User: The target is a SnoaL-like domain-containing protein from Actinomycetes.

Target sequence: MTEKDMKALVERMYAAAMAGDVDAVDEIFAPGFYSHPMGTTGVEAVKNAWREILARYPELRVEADQMVAEGDTVAVRASVYPRPGADGEPAALLEMMRVEDGRIAELWAASNVSLR

Starting nanobody, numbered sequentially: QVQLQESGGGLVQPGGSLRLSCAASGFTFSDYYMNWVRQAPEKGLEWVSAISDNGGNTYYKDSVKGRFTVSRDNAKNTLYLQMNSLKPEDAAQYYCAKYDFTSVGFILYRGQGTQVTVSS

The two are predicted to dock like this:
């Protein structure tokens, strides 16, 4: 998979998450996906999270500001809108994803985005 | 590293009061909303209350509104929960919590908790 293809997969993931498109989860994530931030294996936690995002935060927007790819891994610096307490500045989200067989197999995250 | 330490739990009679405290370190406390969550034996984690970063907005689960008051002291990096008119259904392990958004879920940071027991 090329760097361009991996970056496109990650962009698709953010768009699907914001739309609550749980039907896309099985196409974007590997069946054995491991989430370091959540400590979970498999895609059901992702589907539940995307349902919660759409239900509770329908105006939430994630923009991938910069993506860096090396080997099978994509790192993203992202902005999250809107956030409480951030006068004119978006919240910062840093995520790193390992891609395997055209799907996200593993994800790390660091975030200062606290939502209600 | 986010560190949260709850204290102030204990045994009270129905109708009694307790004040919980949470000492926070390892992050800039004043930048974040903070939460109280609780867990009764063999039950899931239940959200109780939240407070905005500057303390200007407070939020409560319907069943505790008017009885519980959340507050914070950003100079002391401390979160509080004043619990009045306690009921048997309020008995639980109480945790202060920070929720951080990620694209695949919300990261929960909490302490070890403090036990609240309400007995007649």
């Amino acid at each position: 998979m090329t760097e361009k293809d991996m970056k496109a997969l990650v962009e698709r993931m953010y768009a699907a998450a914001m739309a609550g498109d749980v039907d896309a989860v099985d196409e974007i994530f590997a069946p054995g996906f491991y989430s370091h931030p959540m400590g979970t294996t498999g895609v059901e936690a992702v589907k539940n999270a995307w349902r919660e995002i759409l239900a509770r935060y329908p105006e939430l927007r994630v923009e991938a500001d910069q993506m860096v790819a090396e080997g099978d891994t994509v790192a993203v610096r992202a902005s999250v809108y809107p956030r409480p307490g951030a006068d004119g500045e978006p919240a910062a989200l840093l995520e790193m994803m390992r891609v395997e067989d055209g799907r996200i197999a593993e994800l790390w995250a660091a975030s200062n985005v606290s939502l209600r | 590293q986010v560190q949260l330490q709850e204290s102030g739990g204990g045994l009270v009679q129905p109708g009694g009061s307790l004040r919980l405290s949470c000492a926070a370190s390892g992050f800039t406390f004043s930048d974040y909303y903070m939460n109280w969550v609780r867990q009764a034996p063999e039950k899931g984690l239940e959200w109780v209350s939240a407070i905005s970063d500057n303390g200007g907005n407070t939020y409560y689960k319907d069943s505790v509104k008017g009885r519980f008051t959340v507050s914070r002291d950003n100079a002391k990096n401390t979160l509080y929960l004043q619990m009045n008119s306690l009921k048997p259904e309020d008995a639980a392990q109480y945790y202060c919590a920070k929720y951080d958004f990620t694209s695949v879920g919300f990261i929960l940071y909490r302490g070890q908790g403090t036990q609240v027991t309400v007995s007649s």

Reply: All structures and outcomes here are computed predictions, not experimental measurements.

User: What does D100I do in the first trial?

Reply: In the binder's CDR3, D100 hydrogen-bonds to target S114. The mutation brings a large predicted gain and becomes the working design. Isoleucine rests against target S111 and S114, while binder Y33 and N35 gain hydrogen bonds to target S114 and L115. Avoiding a partly buried charge probably helps this stretch settle against the nanobody.

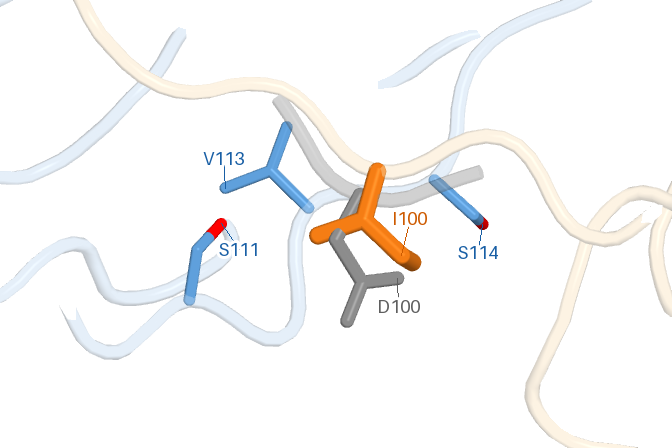
D100I is shown beside target S111, V113 and S114, with the old side chain gray, the new orange and the target blue. These views use one predicted model apiece and draw its polar contacts as dashes; the text goes by what most predictions agree on, which may be fewer bonds.

User: What about Y33H/N54G/S103I?

Reply: Y33 in CDR1 contacts target P84, G85 and S114 through R116; N54 in CDR2 hydrogen-bonds to target D87; S103 in CDR3 meets target M13, Y14, W50 and E95. Predicted affinity decreases. Histidine loses P84 and G85, glycine loses D87, and isoleucine reaches target A17 but gives up the side-chain hydrogen bond to E95. Any of these losses could matter.

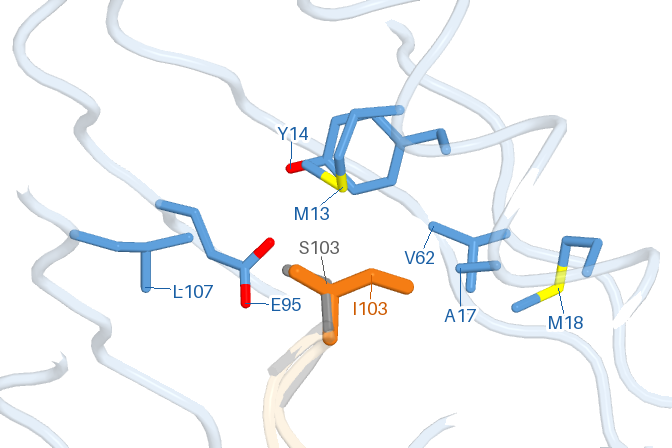
S103I is shown among target M13, Y14, A17 and E95.

User: And Y59Q/I100V/F106H?

Reply: Y59 in CDR2 touches target R116, I100 touches target S111 and S114, and F106 in CDR3 lies against target A49, E52, I53, Y57 and L115. The combination is predicted to diminish binding. Glutamine adds a hydrogen bond to R116, but valine keeps only S111 and histidine only Y57, so lost packing may outweigh it.

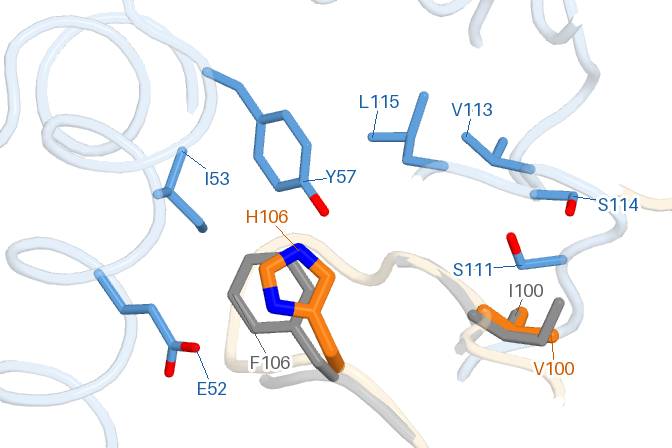
F106H and I100V appear with target I53, Y57, S111 and S114.

User: How does S52Q/D53Y/F106H fare?

Reply: In CDR2, S52 has no consistent partner and D53 grazes target G85 through D87; F106 covers the patch around target I53. The predicted loss is large. No reliable complex emerges, leaving the cause unclear.

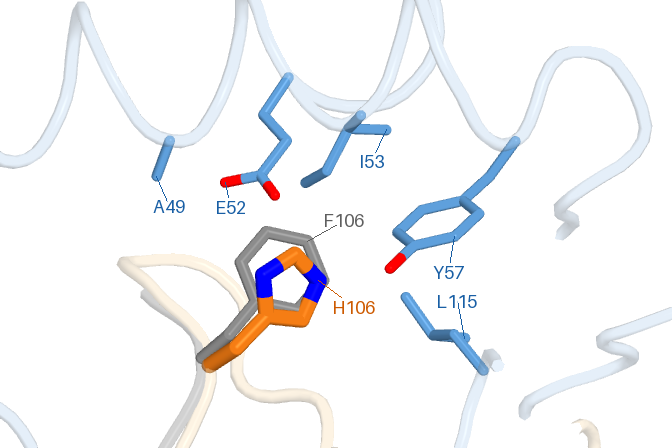
F106H is shown near target E52, I53, Y57 and L115.

User: What happens with N35E alone?

Reply: N35 in CDR1 hydrogen-bonds to the backbone of target L115 and contacts R116. Predicted affinity decreases sharply. Glutamate loses that bond and only brushes R116, despite their opposite charges. The site probably needs asparagine's hydrogen-bond donor or shorter reach.

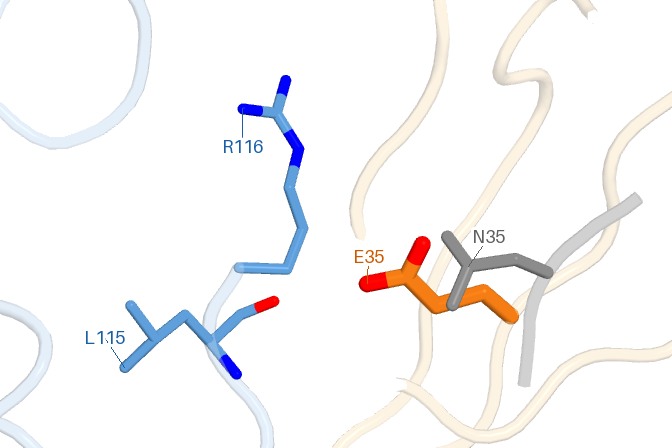
N35E appears beside target L115 and R116.

User: What about D53G/Y99T?

Reply: D53 skims the target's G85 to D87 loop, while Y99 in CDR3 hydrogen-bonds to target E52 and, through its backbone, L115. The pair is predicted to boost binding and joins the working design. Threonine keeps only the backbone bond, glycine grazes D87, and binder F101 regains contact with target L93. Removing a negative charge near D87 may help, though neither mutation is tested alone.

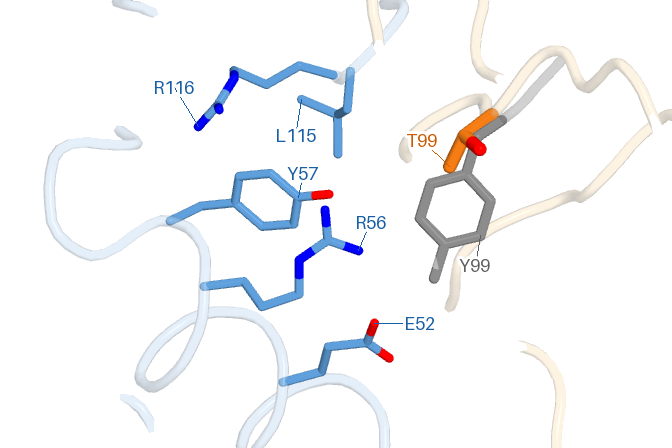
Y99T is shown with target E52, L115 and R116.

User: And Y32S/Y33E/F106G?

Reply: Y32 in CDR1 touches target N112 and S114, Y33 spans target P84 and S114 through R116, and F106 covers the target's I53 patch. A large predicted loss follows, with no dependable binding arrangement. Removing three aromatic rings together plausibly strips away too much packing.

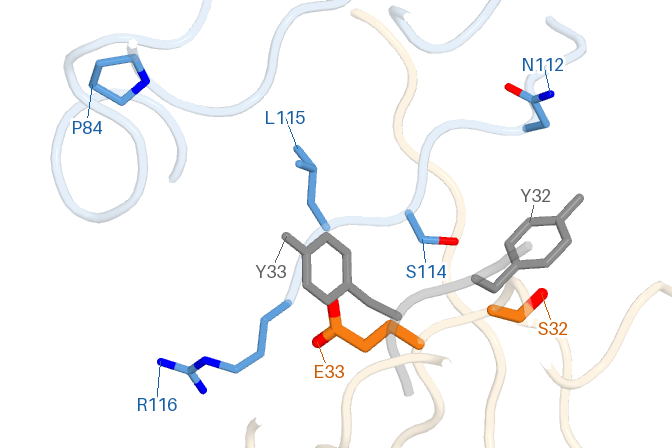
Y33E and Y32S appear near target P84, N112 and S114.

User: What does V104T do?

Reply: V104 in CDR3 nestles among target F29, F33, V46 and L107. The mutation is predicted to diminish binding greatly. Threonine retains all but L107. Since it is nearly valine's shape, the likely cost is burying a hydroxyl in a hydrophobic pocket.

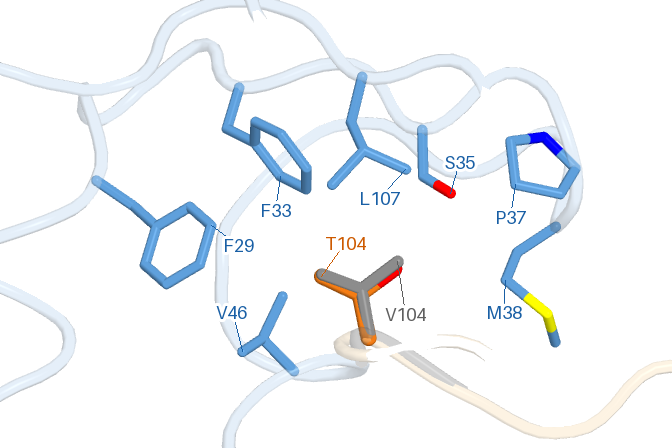
V104T is shown among target F29, F33, V46 and L107.

User: How about Y33Q/N35W/S103H?

Reply: Y33 and N35 hold the target's C-terminal tail, around L115, and S103 hydrogen-bonds to target W50 and E95. Predicted affinity decreases steeply, and the binder's placement becomes uncertain. Tryptophan and histidine may crowd sites suited to small polar residues.

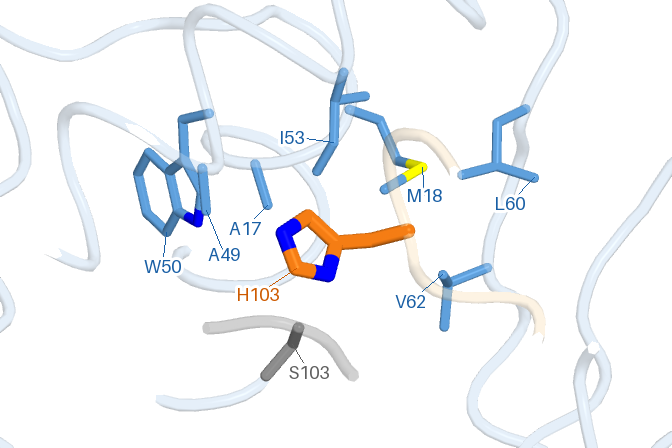
S103H, laid onto the earlier design's pose, appears with target A17, M18, W50 and I53.

User: What comes of N35G/F101I/G105S?

Reply: N35 bonds to target L115. In CDR3, F101 sits among target I53, L60, V62, V80, L93, V113 and L115, while G105 grazes target M38 and A49. This trial gives a large predicted loss, without a trustworthy structure. An underfilled pocket, a missing hydrogen bond or a strained loop could each contribute.

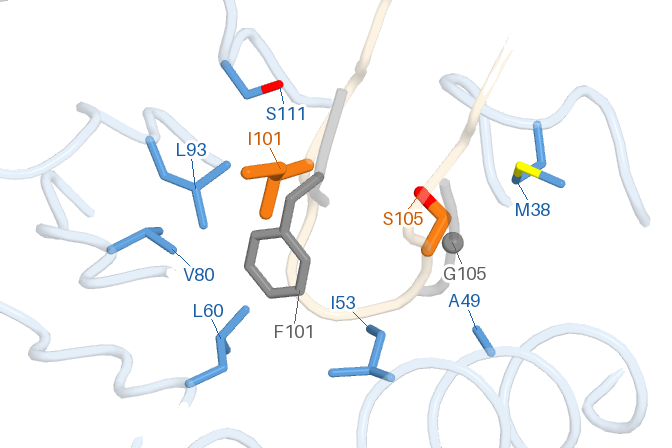
F101I and G105S are shown with target M38, I53, L60 and V80.

User: And F106Y?

Reply: F106 contacts target A49, E52, I53, Y57 and L115. Predicted affinity is essentially unchanged, so the working design keeps phenylalanine. Tyrosine hydrogen-bonds to target E52 and R56 but leaves A49 and I53, apparently an even trade.

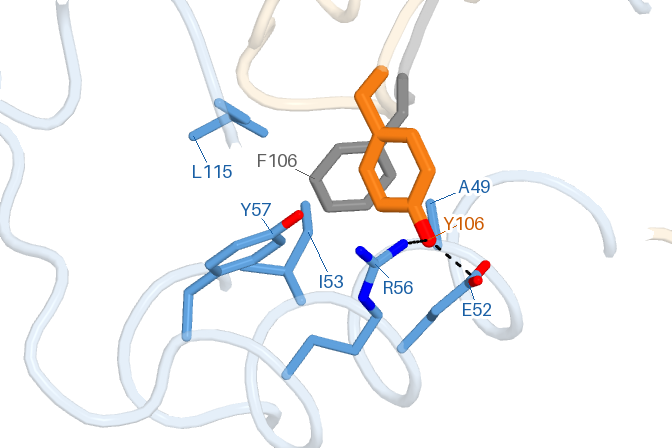
F106Y appears beside target E52, I53, R56 and Y57.

User: What about Y32S/T99Y/F106V?

Reply: Y32 touches target N112 and S114, T99 pairs backbones with target L115, and F106 covers the target's I53 patch. Predicted affinity increases, and all three mutations carry forward. Serine only brushes S114, the restored tyrosine adds packing against L115, and valine keeps I53 and L115. Tyrosine and valine may fit well together around L115, but the contacts don't clearly explain the gain.

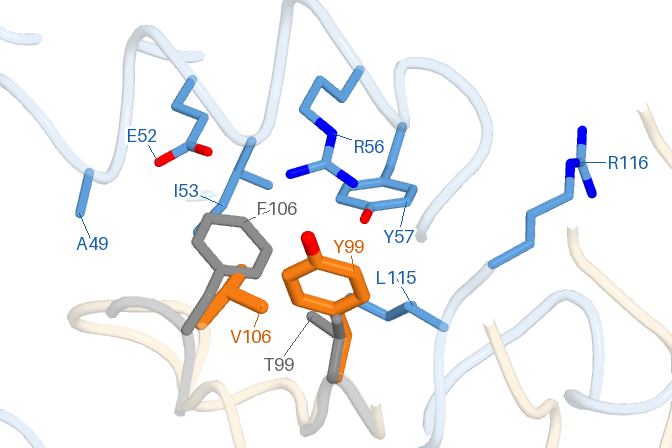
F106V and T99Y are shown with target I53, Y57 and L115.

User: How does Y99F/V106F compare?

Reply: Y99 and V106 both lean on target L115, and V106 also meets target I53. The result is a predicted loss. F99 keeps its backbone bond but loses the packing, while F106 adds target E52 and Y57. The rings may compete for space, or the tyrosine hydroxyl may matter.

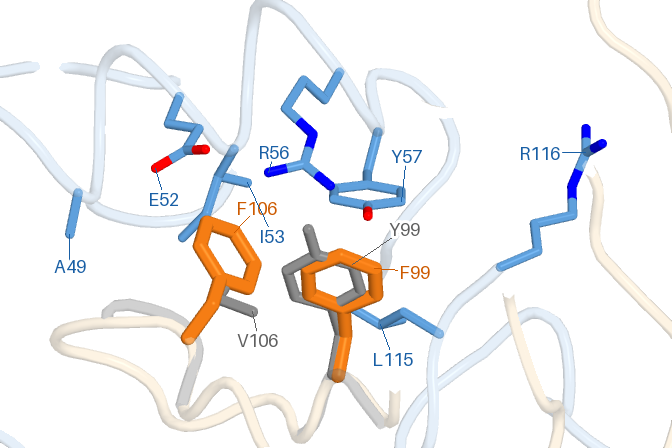
V106F and Y99F appear with target E52, I53, Y57 and L115.

User: And A50W/N54R/I107W?

Reply: A50 in CDR2 touches target R116, N54 bonds to target D87, and I107 in CDR3 rests on target P37. These mutations are predicted to diminish binding severely. The complex cannot be placed reliably; all three replacements are bulkier, so crowding is plausible.

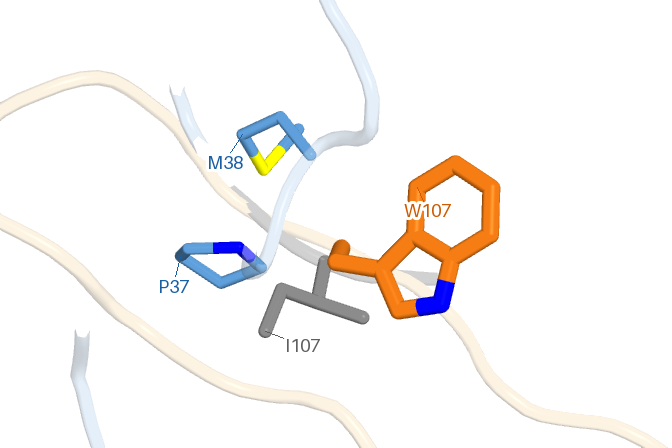
I107W is shown beside target P37 and M38.

User: What does Y99F/V104T do?

Reply: Y99 lies against target L115, and V104 occupies the pocket lined by target F29 and F33. Predicted affinity decreases sharply, leaving no credible pose. The earlier V104T trial makes the buried hydroxyl a likely cause, although Y99F may contribute.

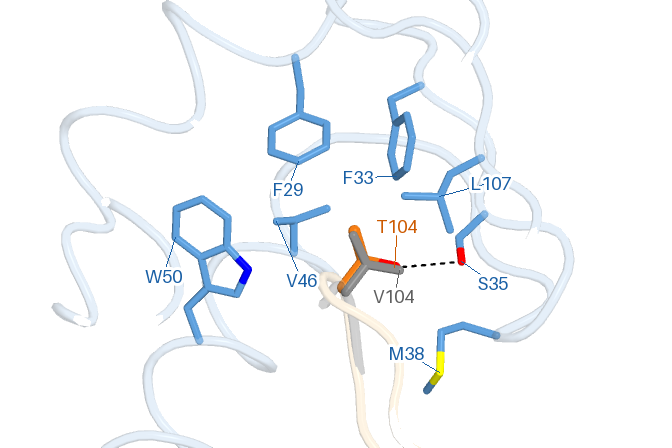
V104T appears among target F29, F33, V46 and L107.

User: How about N57M/I100P?

Reply: N57 in CDR2 grazes target A86, and I100 contacts target S111 and S114. There is a large predicted loss. Methionine finds no stable partner and proline only skims the target, although binder S32 gains a hydrogen bond to S114. Proline probably sacrifices packing and may distort CDR3.

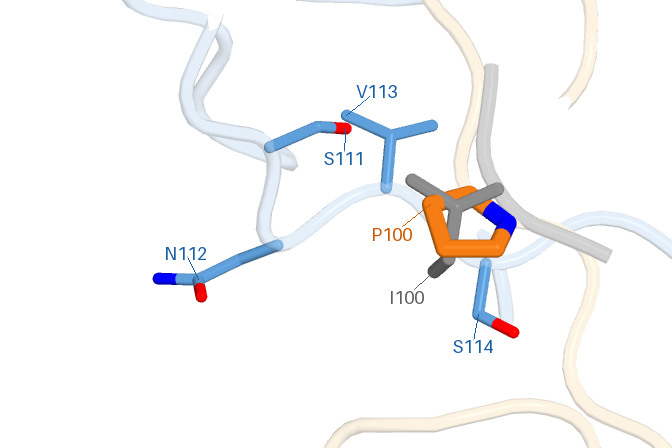
I100P is shown with target S111 through S114.

User: And D31N/I107R?

Reply: D31 in CDR1 sits against the like-charged target E89, and I107 rests on target P37. The pair is predicted to diminish binding greatly. Asparagine loses E89, while arginine bonds to P37's backbone and touches target M38. Binder Y33 loses target P84, L115 and its hydrogen bond to S114, suggesting a shift that outweighs any relief of repulsion.

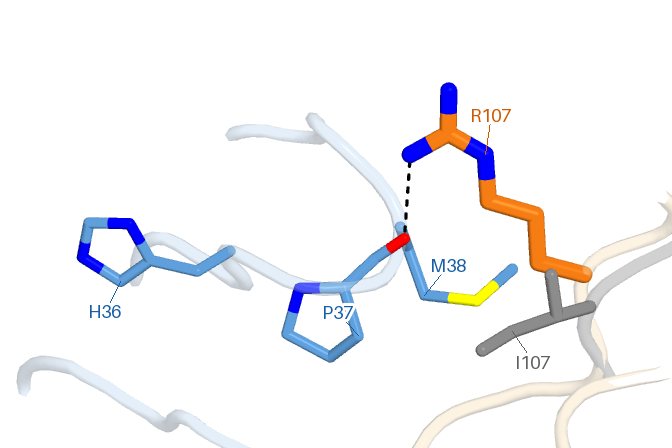
I107R appears beside target H36, P37 and M38.

User: What happens with Y33M?

Reply: Y33 bridges target P84 and G85 to the tail, S114 through R116. Predicted affinity decreases. Methionine still touches the tail but loses P84, G85 and the backbone hydrogen bond to S114. Tyrosine's broad ring seems better at spanning both segments.

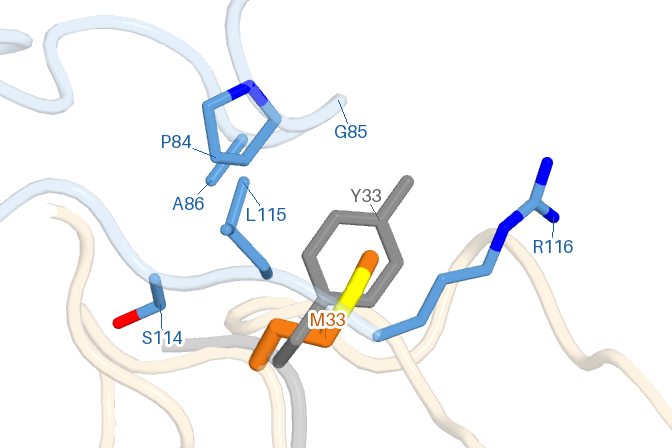
Y33M is shown with target P84, G85 and S114 through R116.

User: Which design comes out best, and what does this target want?

Reply: The best carries Y32S/D53G/I100 in place of D100/F106V, that is, Y32S/D53G/D100I/F106V, a large predicted gain over the start: QVQLQESGGGLVQPGGSLRLSCAASGFTFSDSYMNWVRQAPEKGLEWVSAISGNGGNTYYKDSVKGRFTVSRDNAKNTLYLQMNSLKPEDAAQYYCAKYIFTSVGVILYRGQGTQVTVSS

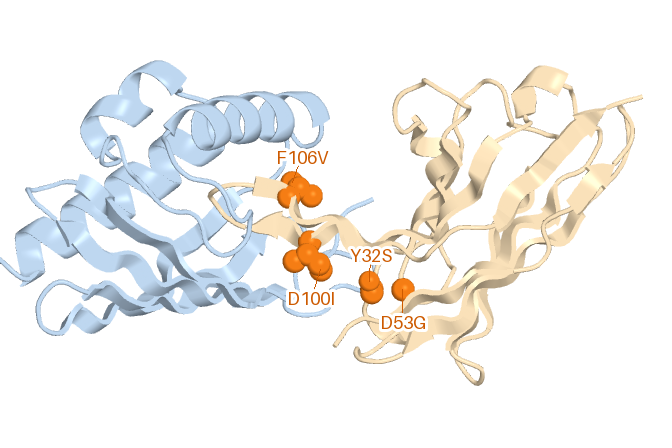
The whole complex shows the target in pale blue and the binder in pale orange, with side chains changed from the start as orange spheres.

The predictions favor a largely hydrophobic CDR3. On the binder, that means isoleucine at 100, an aromatic F101 in the pocket around target L60 and V80, and a nonpolar V104 against target F29 and F33. Between them, binder T102 touches target P37 and the small, polar S103 hydrogen-bonds to target E95. Valine suffices at binder position 106 in the company of S32 and Y99.

They also favor holding the target's tail with the binder's aromatic Y33 and Y99 and the neutral amide of N35, while binder N54 bonds to target D87. The clearest things to avoid in the binder are acidic residues at 35 or 100, a hydroxyl at 104 and losing the ring at 33. Proline at 100 and bulky residues at 50, 103 or 107 also look unfavorable, though that evidence comes only from combined mutations.